The target is a bacterial HMA domain-containing protein.

Target sequence: MADAYKVDGMTCGGCARSVSNAIIKAAPDAAVTVDLATGTVLVDGGIPAELVRQAVETAGFDFGGVAG

Starting antibody Fv, with its heavy chain (HC) and light chain (LC) each numbered sequentially: VH: QVQLVQSGAEVKKPGASVKVSCKASGYNFTYGYIHWVRQAPGQGLEWMGYIIPILDSTSYHQNFKDRVTMTRDTSISTAYMELSRLRSDDTAVYYCARDNGATPDGEYEVIWGQGTTVTVSS VL: DIVMSQSPSSLSASVGDRVTITCKSSQSLYYSGDGLNDLAWYQQKPGKSPKLLIYWASTRASGVPDRFSGSGSGTDFTLTISSLQPEDFATYYCQQEYSGWTFGQGTKLEIK

Computed backbone of the complex, before any changes:
């Protein structure tokens, strides 16, 4: 089951890479897809939203909650 | 083992539309990006945009955004690019490419389809 | 758009030669968060799809021979082929992946 999150402050490929890396470090089995155009981060692997939030904010971006 | 197989060559008249397909295998189609890139005869590579299959989210280059539509059908692992109001200078080979979106801890990978020749002539 | 400029547009070289191709971007491709640059190099042979050689400016893609190397940071990047082989005669493109994709105009490498 994949979950989508709103993440603000991602403006470039490096930002997407940083967020993805932080989530995978916290949950090594996660699959992560970033949509820079909408600020959406999709996480597959049943990862708790709180773990995703901590990873996103540790990477320096603003967690905006569940997107849809 | 990742493969992208594109539909066959097309000949079109000016004003028509073309829809090129890109069927993926060897990975979970919903992950990553599918980019579309074209190459006119004797010219370089021109990026048209991408689709994120799991989100059905697109981002188009400004030069194409009023003529291109990128779609996908996840049930058959296939992406599509449709270009409308064709002109003779739209004659090109059209490629799809899968960008896996990997992080520094993983390998970055871009795998290309074989290309689809679209010829626009009167 | 981030403009990518390659130099030279074409060159002739012999098997065994060392070749360098340069690429300049209109803005920095460097991301301070991980220290990587969003710059890739591709090889394309006539009638074939592009093949990724180098990503993040200096990381060699899987299966790419050691004679290919990339360097540079920020706006200035170089692809080096240390000893040309017959199969290396092709067109080479740099590509930014910082914001969308933009390709350089290409460098055609021909046999002398």
């Amino acid at each position: 089951m994949a979950d989508a999150y709103k993440v603000d402050g991602m403006t470039c490929g490096g930002c997407a890479r940083s967020v993805s890396n932080a989530i995978i470090k916290a949950a090594p089995d996660a699959a992560v897809t970033v949509d820079l155009a909408t600020g959406t981060v999709l996480v597959d692997g049943g990862i708790p939203a709180e773990l995703v939030r901590q990873a996103v904010e540790t990477a320096g971006f603003d967690f905006g909650g569940v997107a849809g | 083992q990742v493969q992208l197989v594109q539909s066959g060559a097309e000949v079109k008249k000016p004003g028509a539309s073309v829809k090129v397909s890109c069927k993926a295998s060897g990975y979970n189609f919903t992950y990553g990006y599918i980019h579309w890139v074209r190459q006119a005869p004797g010219q370089g590579l021109e990026w048209m945009g991408y689709i994120i299959p799991i989100l059905d989210s697109t981002s188009y280059h400004q030069n194409f955004k009023d003529r291109v539509t990128m779609t996908r059908d996840t049930s058959i692992s296939t992406a599509y690019m449709e270009l409308s109001r064709l002109r003779s200078d739209d004659t090109a080979v059209y490629y799809c490419a899968r960008d896996n979106g990997a992080t520094p801890d993983g390998e970055y990978e871009v795998i290309w389809g074989q290309g689809t020749t679209v010829t626009v002539s009167s | 758009d981030i403009v990518m400029s390659q130099s030279p547009s074409s060159l002739s070289a012999s098997v065994g030669d060392r070749v360098t191709i340069t690429c300049k971007s209109s803005q920095s491709l460097y991301y301070s968060g991980d220290g990587l640059n969003d710059l890739a190099w591709y090889q394309q042979k006539p009638g074939k799809s592009p093949k990724l050689l180098i990503y993040w400016a200096s990381t060699r893609a899987s299966g790419v021979p050691d004679r290919f190397s990339g360097s540079g940071s920020g706006t200035d990047f170089t692809l080096t082929i240390s000893s040309l082989q017959p199969e290396d005669f092709a067109t080479y493109y740099c590509q930014q992946e910082y914001s969308g994709w933009t390709f350089g105009q290409g460098t055609k490498l021909e046999i002398k």

All structures and outcomes are computed rather than measured, with the effect of each replacement inferred from a predicted model of the interface.

## Variant 1: LC N37S + LC W101Y

LC N37 in CDR-L1 and LC W101 in CDR-L3 have no consistent contact with the target. With serine and tyrosine in their places, engagement with the target likely intensifies, and this variant becomes the parent sequence.

Neither new residue makes a lasting contact, so the benefit appears indirect. The HC G32 backbone and HC Y50 gain hydrogen bonds to target T33 and D35, respectively, and HC Y33 settles against target T33. HC Y31 loses contact with target A31, as does LC Y31 with target C12.

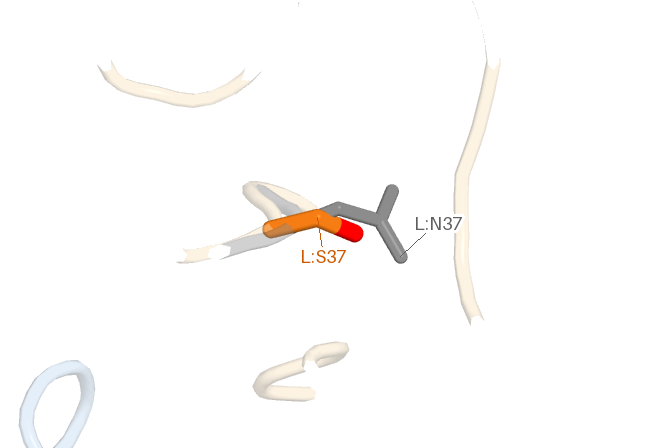
LC N37S, with the old side chain in gray and the new in orange; target residues, otherwise blue, are too distant to be drawn. In every panel, a dashed line is a polar contact in that particular model; the text counts only contacts that most of the models share.

## Variant 2: HC Y33V + HC S57D

HC Y33 in CDR-H1 lies against target T33 and V34 and hydrogen bonds to the V34 backbone, while HC S57 in CDR-H2 hydrogen bonds to target D35. Introducing valine and aspartate decreases predicted affinity, and the parent sequence is retained.

The valine only grazes target T33. The aspartate finds a hydrogen bond to target T38 but puts a negative charge beside D35, so both repulsion and lost packing may contribute.

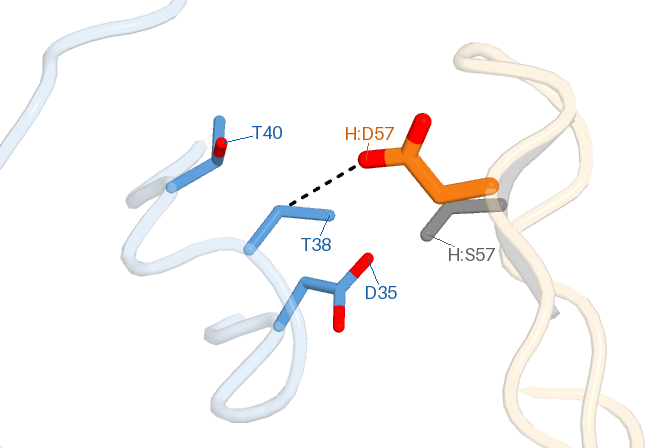
HC S57D with target D35, T38 and T40.

## Variant 3: HC Y31K + LC Y98W

HC Y31 in CDR-H1 contacts target A2, L42 and D44, hydrogen bonding to the last. LC Y98 in CDR-L3 rests on target C12 and shares a backbone hydrogen bond with G13. The two replacements probably leave the antibody binding less tightly, and neither is kept.

The tryptophan preserves the tyrosine's contacts. The lysine forms a salt bridge with target D44 but gives up A2 and L42, which may be a poor exchange, although the bulkier tryptophan could also be responsible.

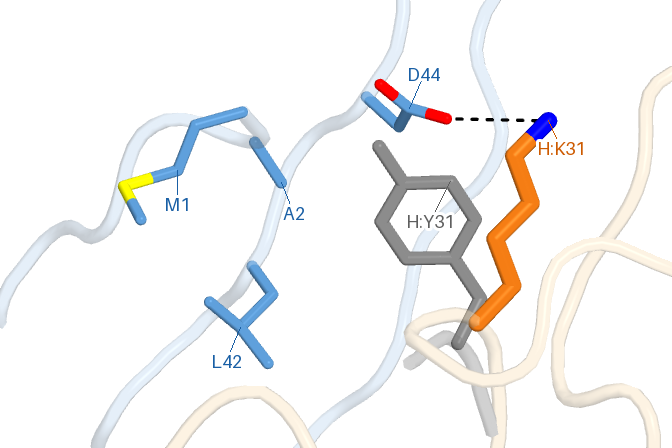
HC Y31K with target M1, A2, L42 and D44.

## Variant 4: HC Y50N + LC D34E

HC Y50 in CDR-H2 hydrogen bonds to target D35, and LC D34 in CDR-L1 forms a salt bridge with target R17. This variant's engagement likely fades sharply, so the parent sequence stands.

The complex is too uncertain for contacts to be read. Asparagine may be too short to reach target D35, and the longer glutamate may misplace the charge facing R17.

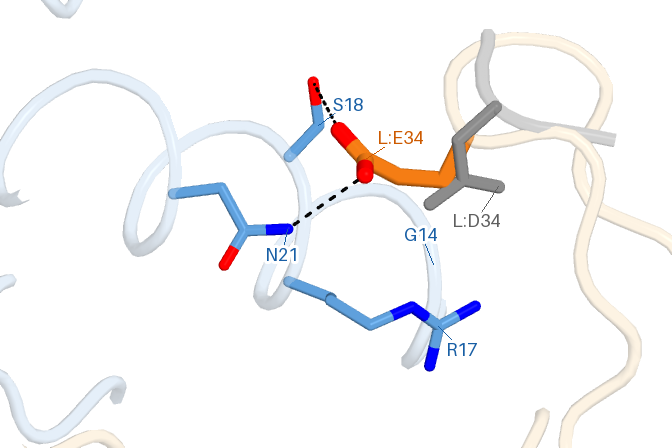
LC D34E with target G14, R17, S18 and N21.

## Variant 5: HC Y33T + HC S57Y

HC Y33 and HC S57 hydrogen bond to neighboring points on a target strand, the V34 backbone and D35. Introducing threonine and tyrosine greatly decreases predicted affinity, and the pair is discarded.

No reliable binding arrangement emerges. A tyrosine ring might crowd the space where serine fits, but its effect cannot be separated here from that of shortening HC Y33.

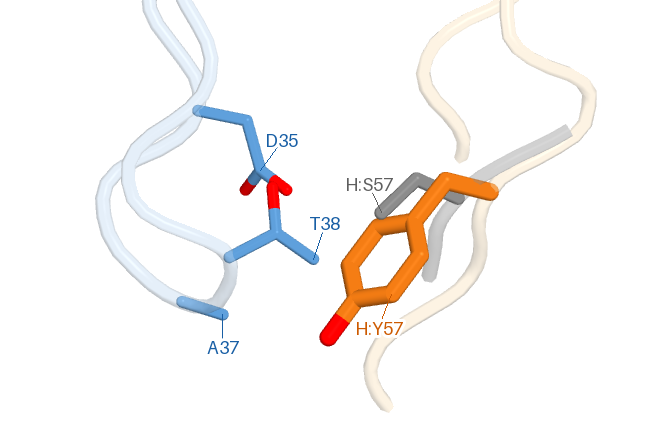
HC S57Y with target D35, A37 and T38.

## Variant 6: HC P104K + LC D34E

HC P104 in CDR-H3 sits against the target loop of P28, D29 and A30, while LC D34 pairs with target R17. These replacements probably leave the antibody binding far less tightly, and the parent sequence is unchanged.

The antibody cannot be placed with confidence. Losing proline may loosen CDR-H3, although LC D34E, shared with variant 4, could account for both results.

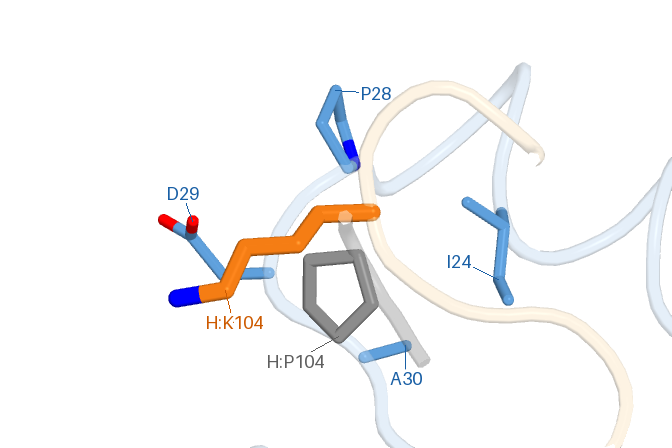
HC P104K with target I24, P28, D29 and A30.

## Variant 7: HC L55M + LC L36E

HC L55 in CDR-H2 touches target T40, and LC L36 in CDR-L1 lies along target R17. The variant's engagement likely fades, and it is set aside.

Methionine maintains the contact with target T40, whereas glutamate hardly reaches R17 despite its complementary charge. This suggests that nonpolar packing against the arginine is more useful here than another acid.

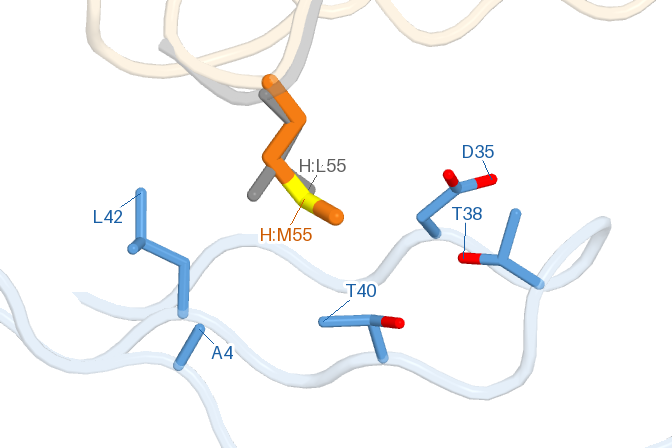
HC L55M with target A4, D35, T38, T40 and L42.

## Variant 8: HC G32T + LC Y31N

HC G32 in CDR-H1 hydrogen bonds through its backbone to target T33, and LC Y31 in CDR-L1 covers G14, C15 and S18 on a target helix. Introducing threonine and asparagine lowers predicted affinity substantially, so neither is carried forward.

The modelled arrangement is unreliable. A branched side chain may obstruct the close approach that glycine allows, and asparagine lacks the ring's broad packing surface.

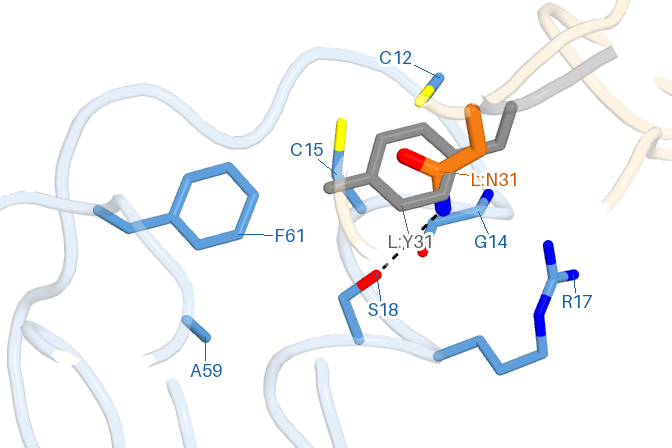
LC Y31N with target C12, G14, C15, R17, S18, A59 and F61.

## Variant 9: LC Y31V + LC D38N

Both positions lie in CDR-L1. LC Y31 covers the target helix, while LC D38 touches target G13, hydrogen bonds to the G14 backbone and forms a salt bridge with R17. The pair probably leaves binding much weaker, and the parent sequence is retained.

No dependable structure is obtained. Neutral asparagine cannot form the salt bridge, and valine may be too small to cover the helix.

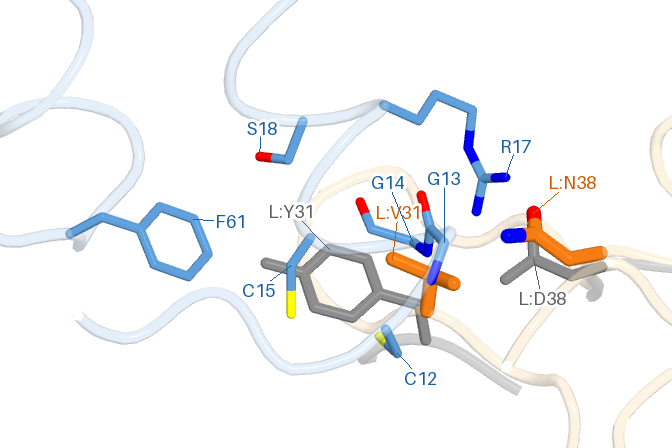
LC Y31V + LC D38N laid onto the parent sequence's pose, with target C12, G13, G14, C15, R17, S18 and F61.

## Variant 10: HC Y31R + LC S99I

HC Y31 contacts target A2, L42 and D44, whereas LC S99 in CDR-L3 has no consistent partner. This variant's engagement likely intensifies greatly, and it becomes the parent sequence.

Arginine lies against target A31 and D44 and forms a salt bridge with the latter, while isoleucine adds a nonpolar contact with target C12. Either could drive the gain. Lysine also pairs with target D44 in variant 3, so that salt bridge does not guarantee improvement.

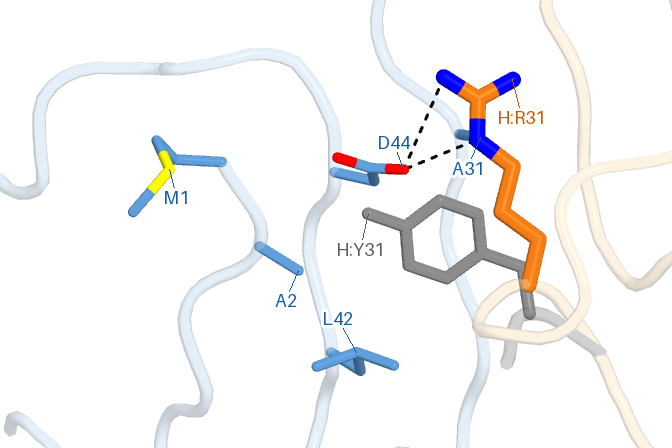
HC Y31R with target M1, A2, A31, L42 and D44.

## Variant 11: HC P104L + LC Y31F

HC P104 rests on target P28, D29 and A30, and LC Y31 on target G14, C15 and S18. Introducing leucine and phenylalanine markedly decreases predicted affinity, and both are dropped.

Phenylalanine keeps the helix contacts, but leucine leaves the target loop and only brushes I24. The backbone hydrogen bond between HC A102 and target V32 also disappears. Proline may therefore hold CDR-H3 in shape, though a role for the tyrosine hydroxyl is not excluded.

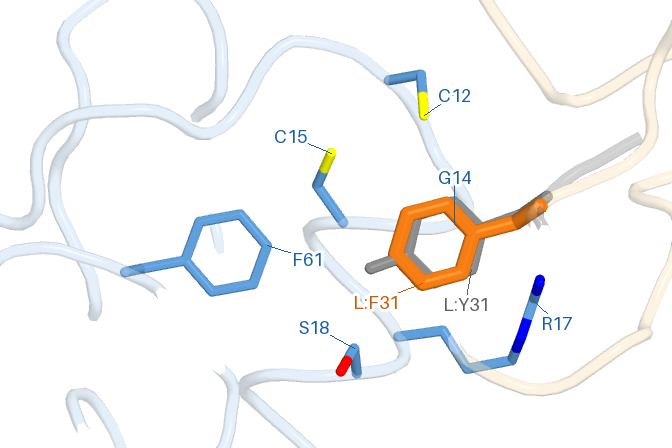
LC Y31F with target C12, G14, C15, R17, S18 and F61.

## Variant 12: HC P104H + LC Y31L

The same proline against the target loop and tyrosine against the target helix now become histidine and leucine. This probably leaves the antibody binding far less tightly, and the parent sequence stands.

The prediction settles on no trustworthy complex. A more flexible CDR-H3 and the loss of a flat ring against the helix are both plausible causes.

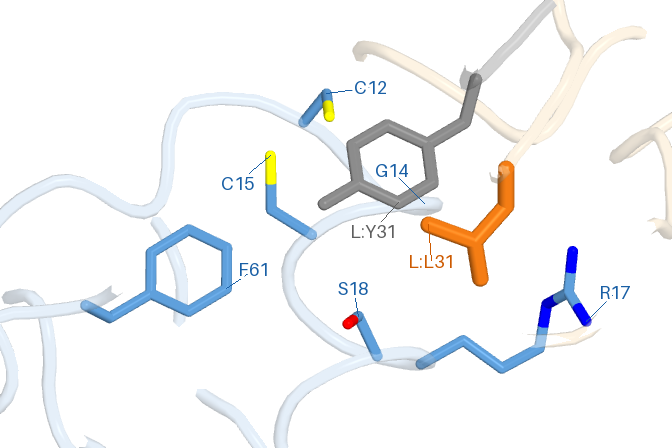
LC Y31L with target C12, G14, C15, R17, S18 and F61.

## Variant 13: HC I54V + HC E107R

HC I54 in CDR-H2 touches target L42, and HC E107 in CDR-H3 makes no persistent target contact. The variant's engagement likely intensifies, and it is adopted as the parent sequence.

Valine still meets target L42 and arginine finds no stable partner, so the contacts do not explain the gain. The charge reversal might suit the target's acidic residues at longer range.

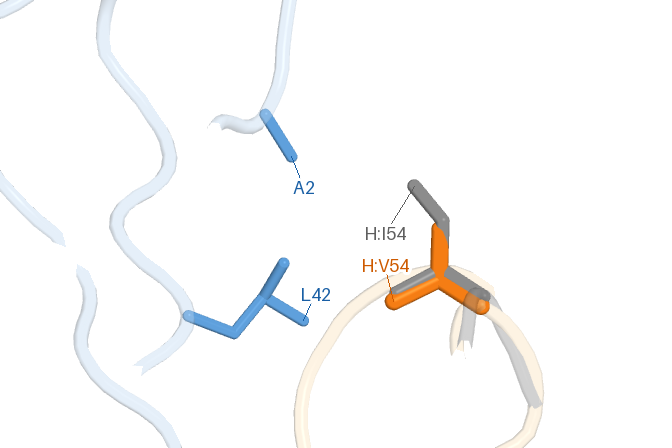
HC I54V with target A2 and L42.

## Variant 14: HC R31S + HC Y50W

HC R31 contacts target A31 and pairs with D44, while HC Y50 hydrogen bonds to target D35. Introducing serine and tryptophan greatly reduces predicted affinity, and neither is kept.

Serine only skims target A31, T33 and D44, and tryptophan scarcely meets D35. Losing polar interactions with both aspartates probably outweighs a new contact between HC L55 and target L42.

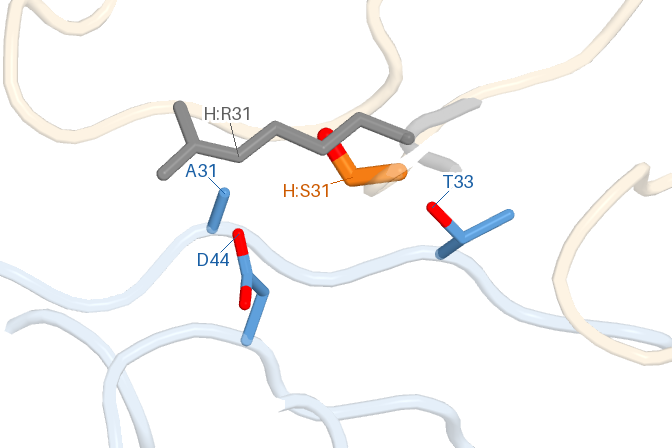
HC R31S with target A31, T33 and D44.

## Variant 15: LC E97P + LC I99F

In CDR-L3, LC E97 lightly touches target G13 and LC I99 rests on target C12. The replacements probably leave binding much weaker, so the parent sequence is unchanged.

Proline makes no regular contact, while phenylalanine spreads across target T11, C12 and L36. Between them, LC Y98 shifts its packing from target C12 to G13 and loses its backbone hydrogen bond. Either replacement may distort the loop at a cost that added packing cannot repay.

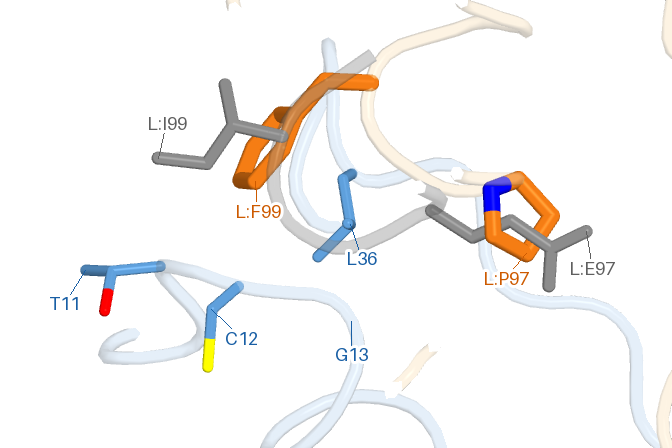
LC E97P + LC I99F with target T11, C12, G13 and L36.

## Variant 16: HC Y50D + LC D38G

HC Y50 hydrogen bonds to target D35, and LC D38 engages target G13, G14 and R17. This variant's engagement likely fades sharply, and it is discarded.

The new aspartate has no steady partner, and glycine retains only marginal contact with target R17. HC P104 also loses target P28, and LC I99 loses target C12, suggesting that removing these polar anchors unsettles the wider interface.

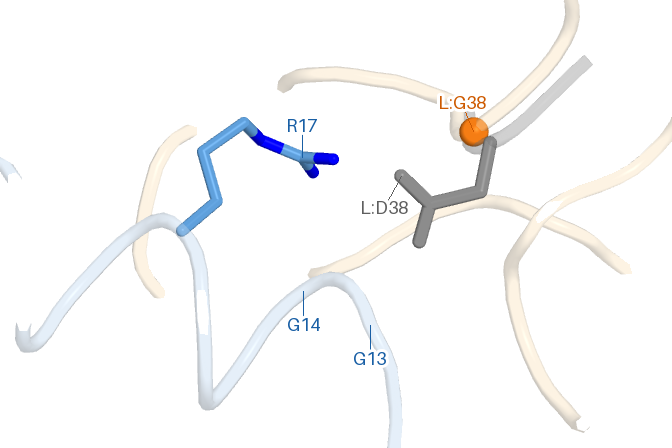
LC D38G with target G13, G14 and R17.

## Variant 17: HC Y33T + LC D38E

HC Y33 lies on target T33 and V34, and LC D38 links the target G14 backbone and R17. Introducing threonine and glutamate leaves predicted affinity about the same, and the parent sequence is retained.

Glutamate reproduces the aspartate's contacts, while threonine only grazes target T33 and loses the hydrogen bond to V34. Unless the two effects cancel, the HC Y33 ring is dispensable, which points to the HC S57 replacements as the likelier problem in variants 2 and 5.

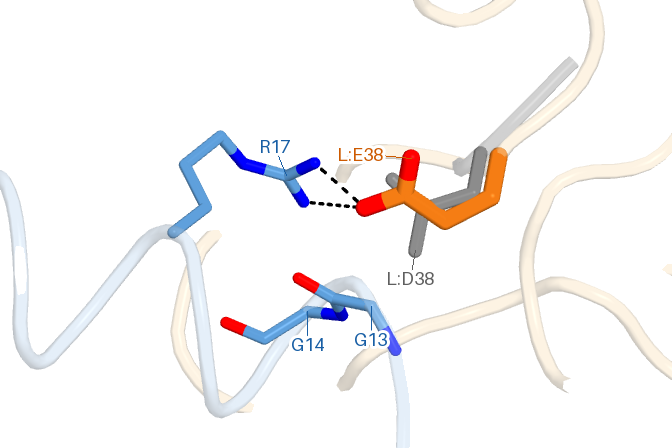
LC D38E with target G13, G14 and R17.

## The resulting design

The best design overall is variant 13: VH: QVQLVQSGAEVKKPGASVKVSCKASGYNFTRGYIHWVRQAPGQGLEWMGYIIPVLDSTSYHQNFKDRVTMTRDTSISTAYMELSRLRSDDTAVYYCARDNGATPDGRYEVIWGQGTTVTVSS VL: DIVMSQSPSSLSASVGDRVTITCKSSQSLYYSGDGLSDLAWYQQKPGKSPKLLIYWASTRASGVPDRFSGSGSGTDFTLTISSLQPEDFATYYCQQEYIGYTFGQGTKLEIK

It carries HC Y31R + HC I54V + HC E107R + LC N37S + LC S99I + LC W101Y. Its interface is modelled with confidence, and it is predicted to bind far better than the starting antibody.

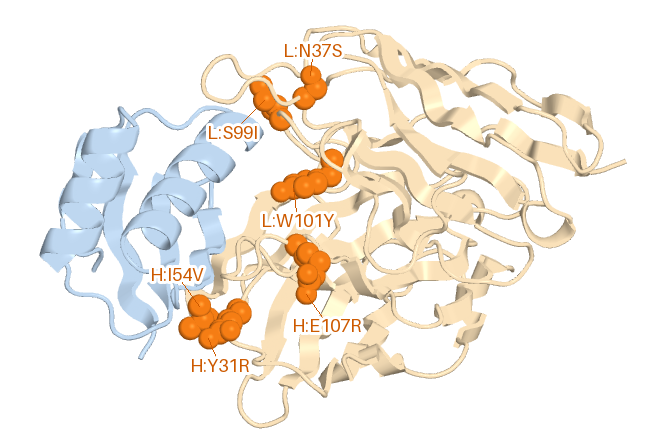
The final complex, with the target in pale blue, the antibody in pale orange and side chains that differ from the start as orange spheres.

Because replacements come in pairs, preferences at single positions remain inferences. Along the target's strands, the predictions favor polar partners for the aspartates: arginine at HC 31, supported by HC N28, for target D44, and the hydroxyls of HC Y50 and HC S57 for target D35. Aliphatic residues at HC 52, 54 and 55 supply the nearby packing. Glycine at HC 32 and proline at HC 104 appear to support backbone hydrogen bonds to target T33 and V32.

At the target's helix, the predictions favor acids at LC 34 and LC 38 around target R17, with LC L36 and LC W56 packed against it. Aspartate is the safer choice at LC 34, whereas LC 38 appears to accept either acid. They also favor tyrosine at LC 31 over the helix, and isoleucine at LC 99 on target C12, with the LC Y98 backbone still bonded to target G13.

The predictions disfavor variants that put an acidic or bulky residue at HC 57, add an acid at LC 36, remove the charge at LC 38, or replace HC G32, HC Y50, HC P104 or LC Y31. Extra side-chain contact appears to be a poor trade when it costs a backbone hydrogen bond to the target.